How does a protein grip a surface that is greasy in some places and charged in others? That was the problem posed by a CobW C-terminal domain-containing protein from Mycobacteriales. Its strands and loops set hydrophobic side chains beside acidic and basic ones, and any charge that a binder shields from water needs a partner in return.

The target sequence was: MTFTAERPFHPERLEAALAQLQRLLRSKGFFWLASRPDLAAIWSQAGPNLTFEAGAYWSALDMPPGQELVFIGIKLDRPHVRDLLNSALLTDVELDAGPQAWLRYPDPFPHWGAAHEHA

The starting design, a helical minibinder of 89 residues, was: NESDDNAEALALKSFKNYTEKIKKEAHKIADKYKKEHPELKDYDIEDEDDFDILIEILEEVFDDDQLDIFMDYYVILRMILKKKKRRKQ

Predicted structure:
Amino acid sequence: MTFTAERPFHPERLEAALAQLQRLLRSKGFFWLASRPDLAAIWSQAGPNLTFEAGAYWSALDMPPGQELVFIGIKLDRPHVRDLLNSALLTDVELDAGPQAWLRYPDPFPHWGAAHEHA
Amino acid sequence: NESDDNAEALALKSFKNYTEKIKKEAHKIADKYKKEHPELKDYDIEDEDDFDILIEILEEVFDDDQLDIFMDYYVILRMILKKKKRRKQ
Repeated sequence: MTFTAERPFHPERLEAALAQLQRLLRSKGFFWLASRPDLAAIWSQAGPNLTFEAGAYWSALDMPPGQELVFIGIKLDRPHVRDLLNSALLTDVELDAGPQAWLRYPDPFPHWGAAHEHA
Repeated sequence: NESDDNAEALALKSFKNYTEKIKKEAHKIADKYKKEHPELKDYDIEDEDDFDILIEILEEVFDDDQLDIFMDYYVILRMILKKKKRRKQ
């Protein structure tokens, strides 16, 4: 299953969605977090281990920001996974508020370096 | 600051080296399975539509390391295609 989107994730709603995705066997990709908007974040899950890592700046990659996630699992409930991830995306109002508003969102995720240390 | 640009350039170089390694390993795995499955001979892992078909067929027979490499390559492939779309605009 692939998930694509052209708007960032809200950090707190993504955390809530991840709690419901922990049964997935594998997931990988890059994602756009509103609270850290300039970086392509790296998503990697193998079994119980989910890591988020800093990638490169979107500007250095010469690509538009967005979500590009792949999920693989036995009996994967694709509509449910899509609904969870869609619920974590910024709404039209939040998107229009822009990065200055997004930077004020509470961000529950560890620093990028901390994710490296847990692997 | 020029130090920030230098750090960004170094990270991009490391990312490119990693992506070339993964691309090479993904091709090696695909070539192995194409020998065992002649019906897959014409599928190109560098084509997004072909790759979607290949990973769906092969995910049940991949070991954990092969699947991990193929998923990493898929992410890289989608990055490349996203860049091509931007440069055409």

All structures and binding outcomes here were computed, and none was measured.

At the start, the binder's third helix lay across the target's strands and reached a neighbouring loop. A script chose substitutions, and each candidate was built from, and compared with, the best design so far, which I will call the template.

## Candidate 1

The Met71Leu, Asp72Asn variant was predicted to bind less avidly than the template. The binder's Met71 had rested on target Arg26, Ser27, Lys28, Val70 and Ile72, while its Asp72 paired with that same lysine. No reliable pose emerged, so either the branching of leucine or the lost charge could have been responsible.

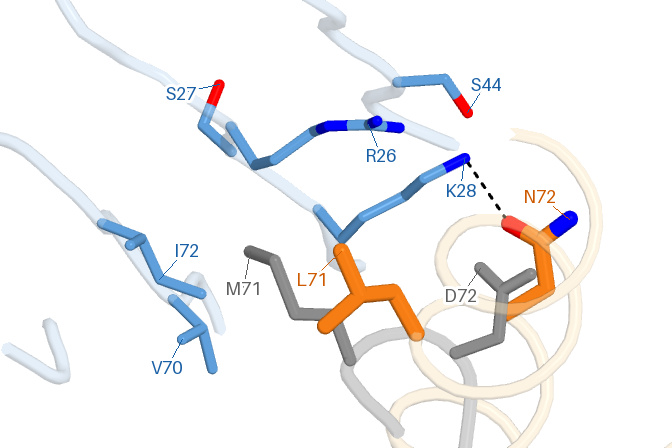
Met71Leu and Asp72Asn near target Arg26, Lys28, Val70 and Ile72, with old side chains gray, new ones orange and target residues blue. Only one of the repeated predictions is pictured each time, with dashes for its possible hydrogen bonds; the text goes by what most predictions agree on, which may be fewer bonds.

## Candidate 2

Ile55His with Val75Gly appeared to impair modelled binding. Binder Ile55 had touched target Ile72, and binder Val75 had covered target Lys28, Gly29 and Phe30. The new arrangement was uncertain, but histidine is more polar than isoleucine, and glycine both removes packing surface and loosens a helix.

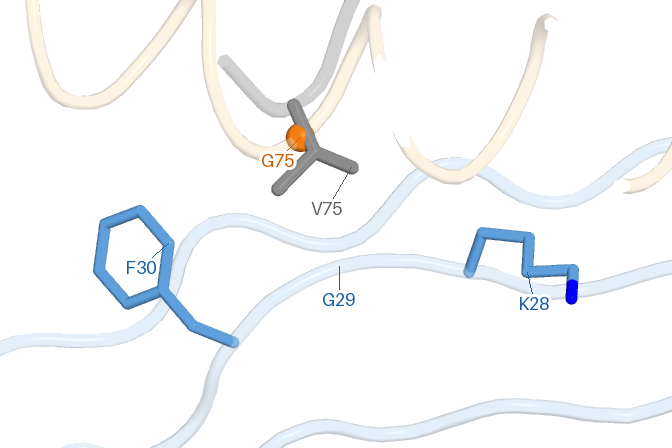
Val75Gly beside target Lys28, Gly29 and Phe30.

## Candidate 3

With Val75Leu and Lys82Arg, the complex was expected to form more readily. Binder Leu75 stayed on target Lys28 and Gly29, exchanging Phe30 for Glu68. The old Lys82 had simply leaned on target Met63 and Pro64. Arginine added salt bridges to target Glu6 and Glu68, and hydrogen bonds to the target backbone at Ala5, Pro64 and Pro65.

Arginine's broad, charged tip can engage several oxygens at once, which plausibly suited this acidic corner, although the two substitutions were not separated. This became the template.

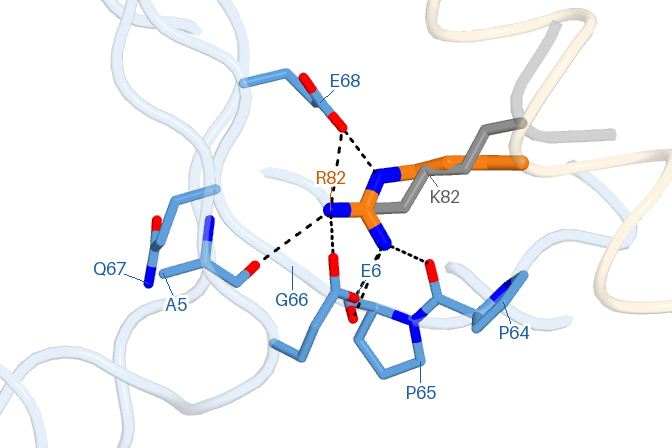
Lys82Arg among target Ala5, Glu6, Pro64, Pro65 and Glu68.

## Candidate 4

With Lys85Arg, the target was predicted to find the binder an essentially unchanged partner, so the template stayed. The lysine's salt bridge to target Glu6 vanished and arginine found no lasting replacement, suggesting that this bridge mattered little.

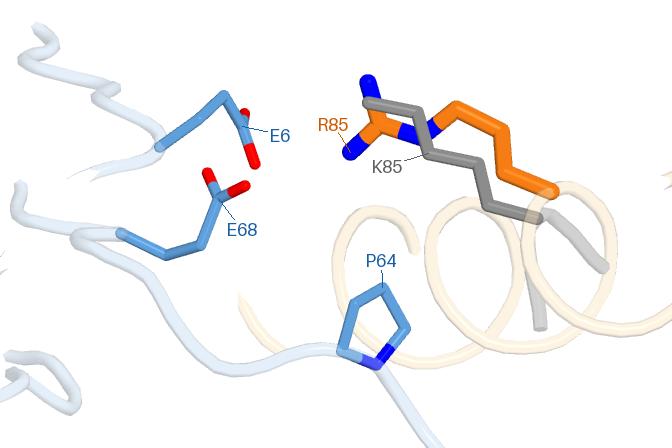
Lys85Arg near target Glu6, Pro64 and Glu68.

## Candidate 5

Once Glu59Arg and Leu75Tyr were introduced, the computed interaction weakened. Reversing the charge at binder position 59 removed a salt bridge to target Arg78. Tyrosine still lay on target Lys28 and Gly29 but missed Glu68, and the binder's Arg82 lost its bridge to target Glu6. Charge repulsion, an oversized ring or both may explain the result.

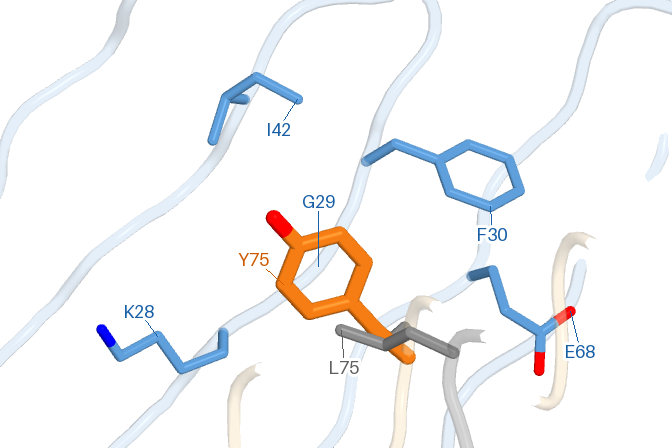
Leu75Tyr beside target Lys28, Gly29 and Glu68.

## Candidate 6

The Asn1Asp, Asp64Asn, Met79Gln, Lys85Ser variant was predicted to bind far less avidly than the template. It could not be placed reliably. Binder positions 64 and 85 gave up the charges that had paired with target Arg26 and Glu6, and a polar amide replaced the methionine on target Met63. Losing that greasy contact was one plausible cause among several.

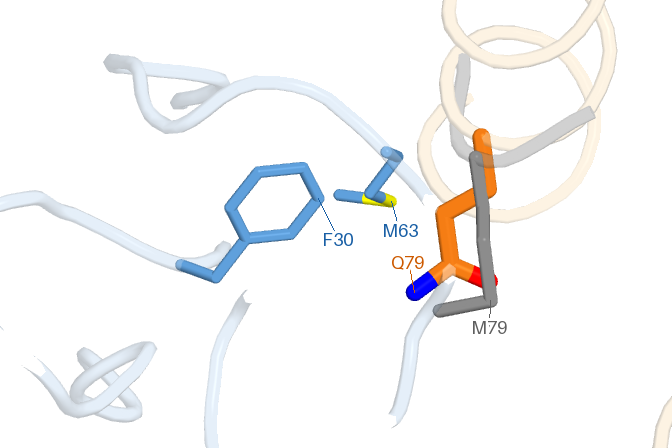
Met79Gln beside target Phe30 and Met63.

## Candidate 7

Arg82Asn with Arg86Tyr appeared to impair binding in the model, leaving no trustworthy pose. Asparagine is neutral and was probably too short to span target Glu6, Glu68 and the nearby backbone. The binder's Arg86 had lain along target Asp62, Met63 and Pro64, so its replacement may also have contributed.

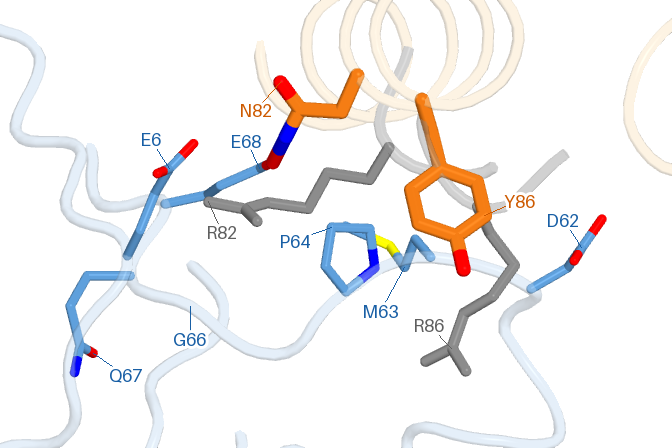
Arg82Asn and Arg86Tyr near target Glu6, Asp62, Pro64 and Glu68.

## Candidate 8

After Arg82Lys and Lys85Pro, the complex was expected to form far less readily. Its geometry was unresolved. Lysine had been workable at binder position 82 in the starting design, though without arginine's polar network. Proline, which lacks a backbone amide hydrogen, may additionally have distorted the end of the helix.

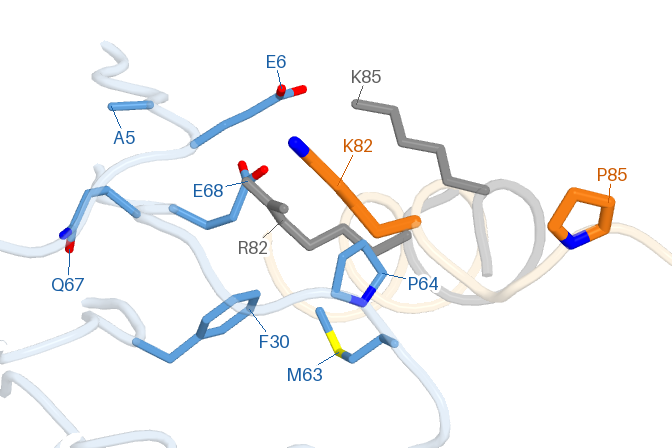
Arg82Lys and Lys85Pro near target Glu6, Met63, Pro64 and Glu68.

## Candidate 9

With Asp4Tyr, Asp52Asn, Asp64Trp and Lys85Tyr built in, the target was predicted to find about as good a partner as before. The binder lost its hydrogen bond from position 52 to target Thr2, and its salt bridges from 64 and 85 to target Arg26 and Glu6. Tryptophan spread over target Leu25 and Arg26, perhaps compensating. The template was retained.

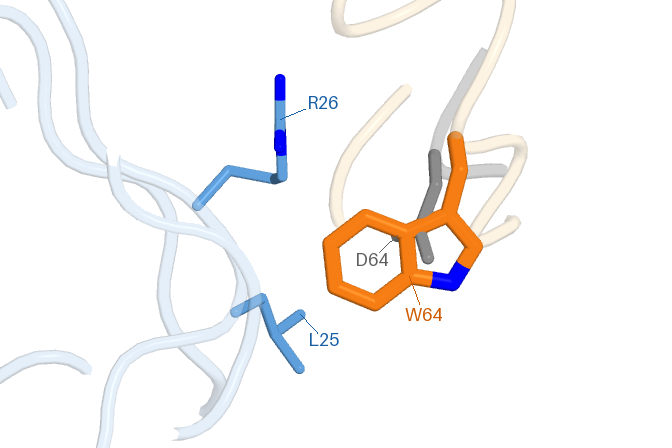
Asp64Trp beside target Leu25 and Arg26.

## Candidate 10

Once Met71Glu was introduced, the modelled interaction weakened. Here we had a single substitution to judge, although no dependable structure. Methionine had nestled against target Val70 and Ile72, and stripping water from a carboxylate there probably cost more than nearby target Arg26 and Lys28 could repay.

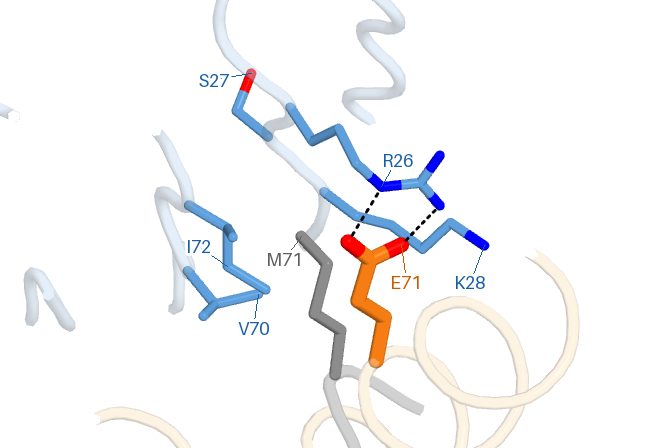
Met71Glu among target Arg26, Lys28, Val70 and Ile72.

## Candidate 11

The Asn1Trp, Leu67Tyr variant was expected to bind much less avidly than the template. Binder Asn1 had made no stable contact, whereas Leu67 had sat against target Ile72. A tyrosine ring might have crowded that spot, but with no credible pose and two changes, this remained a guess.

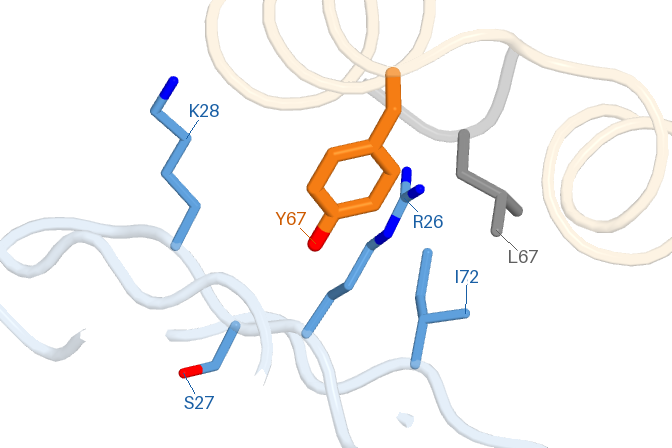
Leu67Tyr near target Arg26 and Ile72.

## Candidate 12

Together, Asp4Thr, Met71Phe, Asp72Glu and Lys85Gln appeared to impair predicted binding severely. No convincing complex was found. A rigid ring may have been unable to follow the target's strands as methionine had, and lengthening binder Asp72 may have disturbed its salt bridge to target Lys28.

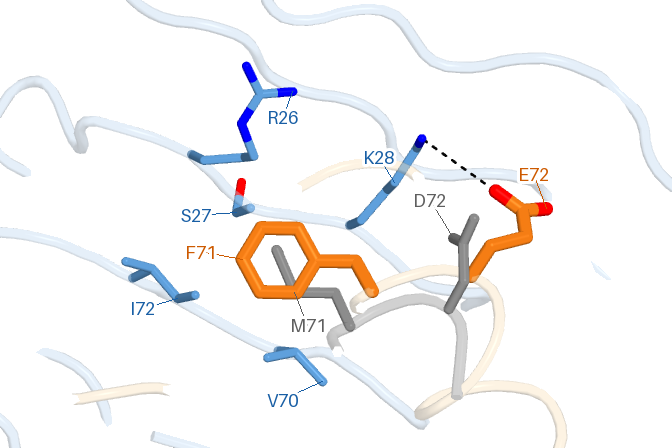
Met71Phe and Asp72Glu near target Lys28, Val70 and Ile72.

## Candidate 13

With Ala11Lys, the complex was predicted to form more readily, and this became the template. Neither residue, on the binder's first helix, touched the target consistently, so the contacts did not explain the gain.

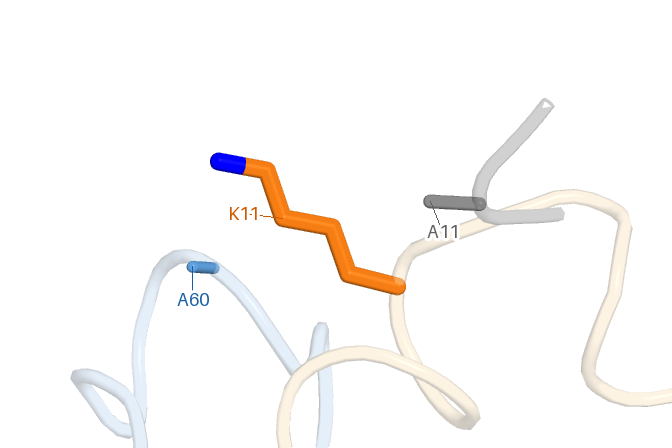
Ala11Lys near target Ala60, with the old binder laid onto the new pose.

## Candidate 14

Given Leu10Ile, Ile55Ala, Leu75Asn and Arg78Asn, the target was expected to find the binder a far looser partner. These changes shortened the side chain on target Ile72, put a polar group where leucine had covered target Gly29 and Val70, and removed a charge paired with target Glu68. Any could have mattered, and the pose was too uncertain to say which.

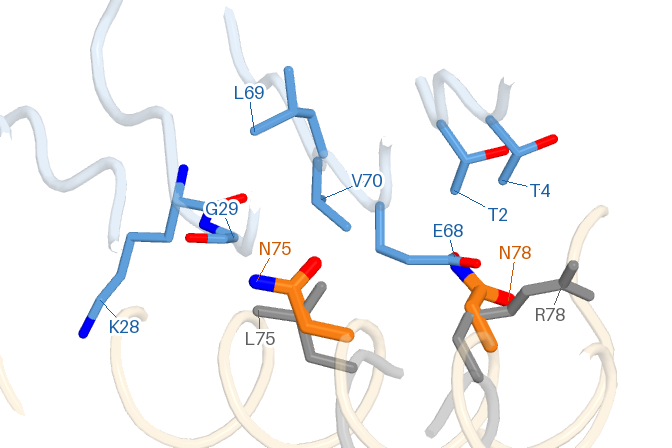
Leu75Asn and Arg78Asn near target Lys28, Gly29, Glu68 and Val70.

## Candidate 15

Once Leu67Ser and Lys83Arg were introduced, the computed interaction strengthened. Both old side chains had only grazed the target in this template. Serine now sat against target Ile72, arginine hydrogen-bonded to the backbone of target Leu61, and binder Asp52 engaged target Thr2 more fully. The binder may have settled more snugly, and both substitutions were kept.

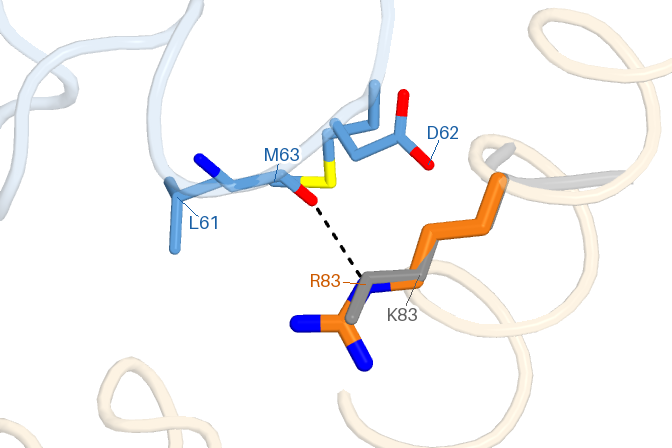
Lys83Arg beside target Leu61, Asp62 and Met63.

## Candidate 16

The Ser3Arg, Asp52Trp, Arg82Tyr, Arg86Asn variant was predicted to bind far less avidly than the template. It had no well-defined placement. Tyrosine could not reproduce arginine's salt bridges to target Glu6 and Glu68, a likely cost. However, the side chains that had bonded to target Thr2 and lain along target Asp62 to Pro64 changed too.

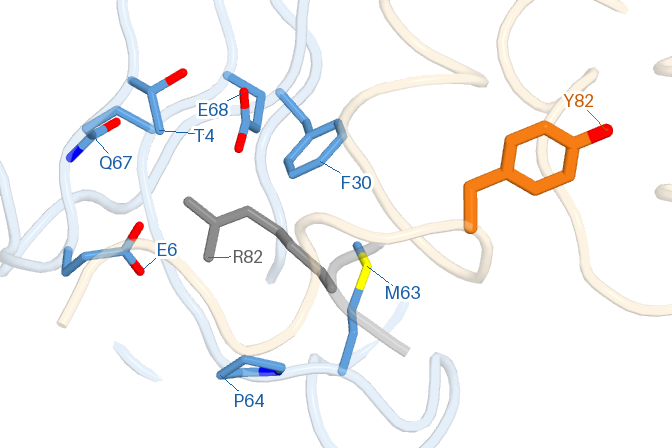
Arg82Tyr near target Glu6, Phe30 and Glu68, with the variant laid onto the earlier design's pose.

## Candidate 17

Glu56Leu appeared to impair modelled binding. The glutamate, on the binder's second helix, had rested against target Arg78, whereas leucine made no persistent contact. Binder Asp64 also lost its packing against target Arg26. An acid probably suited position 56 because it faced a positive charge.

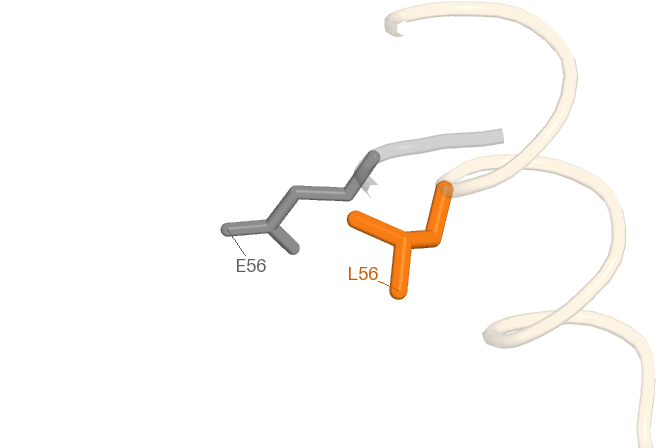
Glu56Leu, with the old binder laid onto the new pose and no target residue close enough to draw.

## Candidate 18

After Asp52Ser and Asp68Glu, the complex was expected to form more readily. Serine only brushed target Thr2, giving up aspartate's hydrogen bonds. The binder's new Glu68 kept the salt bridges to target Arg26 and Lys28 and added packing against that arginine, perhaps through its extra length. The second helix also gained contacts with target Met1, Ile74 and Lys75. This pair was carried forward.

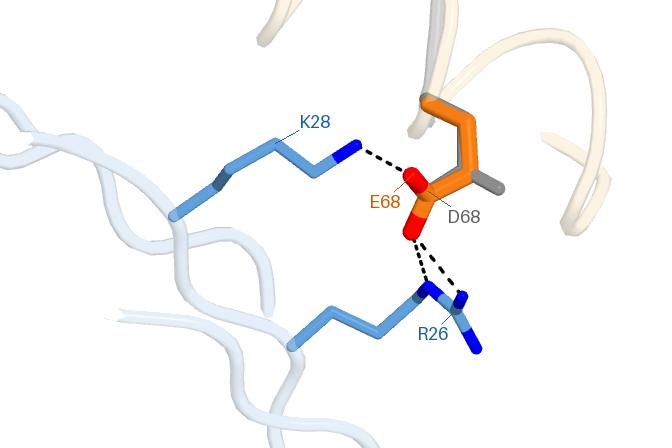
Asp68Glu beside target Arg26 and Lys28.

## Candidate 19

With Ala7Arg, Ser14Lys, Glu56Asp and Arg86Lys, the target was predicted to find the binder a tighter partner. Binder Asp56 retained a salt bridge to target Arg78 and added backbone-mediated hydrogen bonds with that residue and target Met1. Binder Lys86 kept the loop packing and gained a salt bridge to target Asp62. These polar additions may have helped, though positions 7 and 14, without lasting contacts, could have acted indirectly. All four were kept.

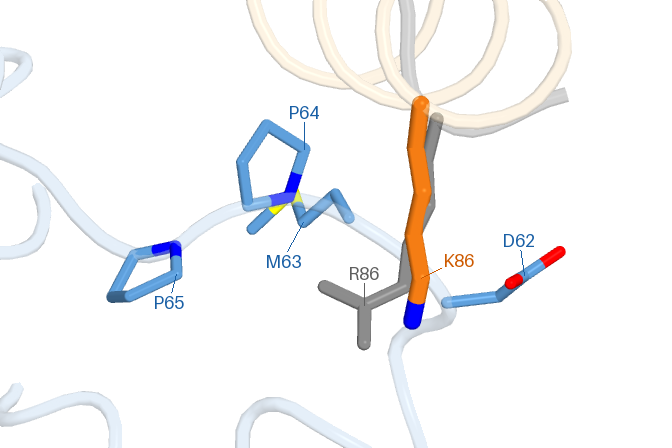
Arg86Lys beside target Asp62, Met63 and Pro64.

## What the target wanted

Candidate 19 was the best design overall, with far better predicted binding than the start and a confidently modelled interface.

Its sequence was: NESDDNREALKLKKFKNYTEKIKKEAHKIADKYKKEHPELKDYDIEDEDDFSILIDILEEVFDDDQSEIFMDYYLILRMILRRKKKRKQ

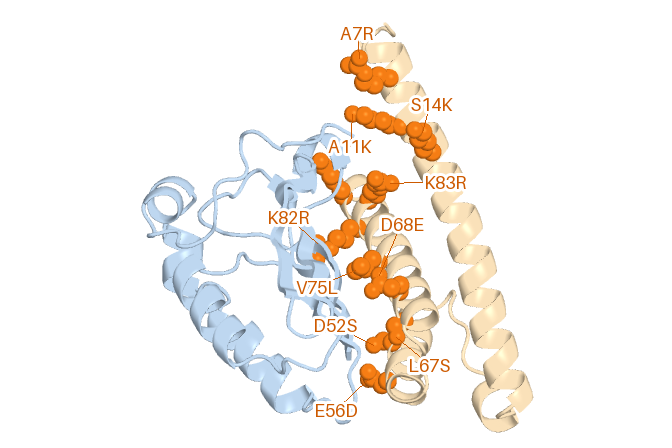
The final complex, with the target pale blue, the binder pale orange and side chains that differ from the start as orange spheres.

So, back to our opening problem. The predictions favored a hydrophobic centre, with binder Ile55 and Met71 on target Val70 and Ile72, Leu75 over target Gly29, and Met79 against target Phe30 and Met63.

Around it, they favored matched charges. Acids at binder positions 68 and 72 met the target's Arg26 and Lys28 patch, while those at 56 and 59 met target Arg78. At the other end, the binder's Arg78, Arg82 and Lys86 answered target Glu68, Glu6 and Asp62, and its arginines at 82 and 83 hydrogen-bonded to the target backbone. Small serines were accommodated at binder positions 52 and 67, and positions 64 and 85 tolerated some variety.

The clearest things to avoid in the binder, each tested alone, were glutamate at 71 and leucine in place of the acid at 56. Less certainly, because they came in combinations, the predictions disfavored aromatic rings at 67, 71 and 75, polar side chains in the hydrophobic centre, proline in the third helix, and every replacement tried for Arg82.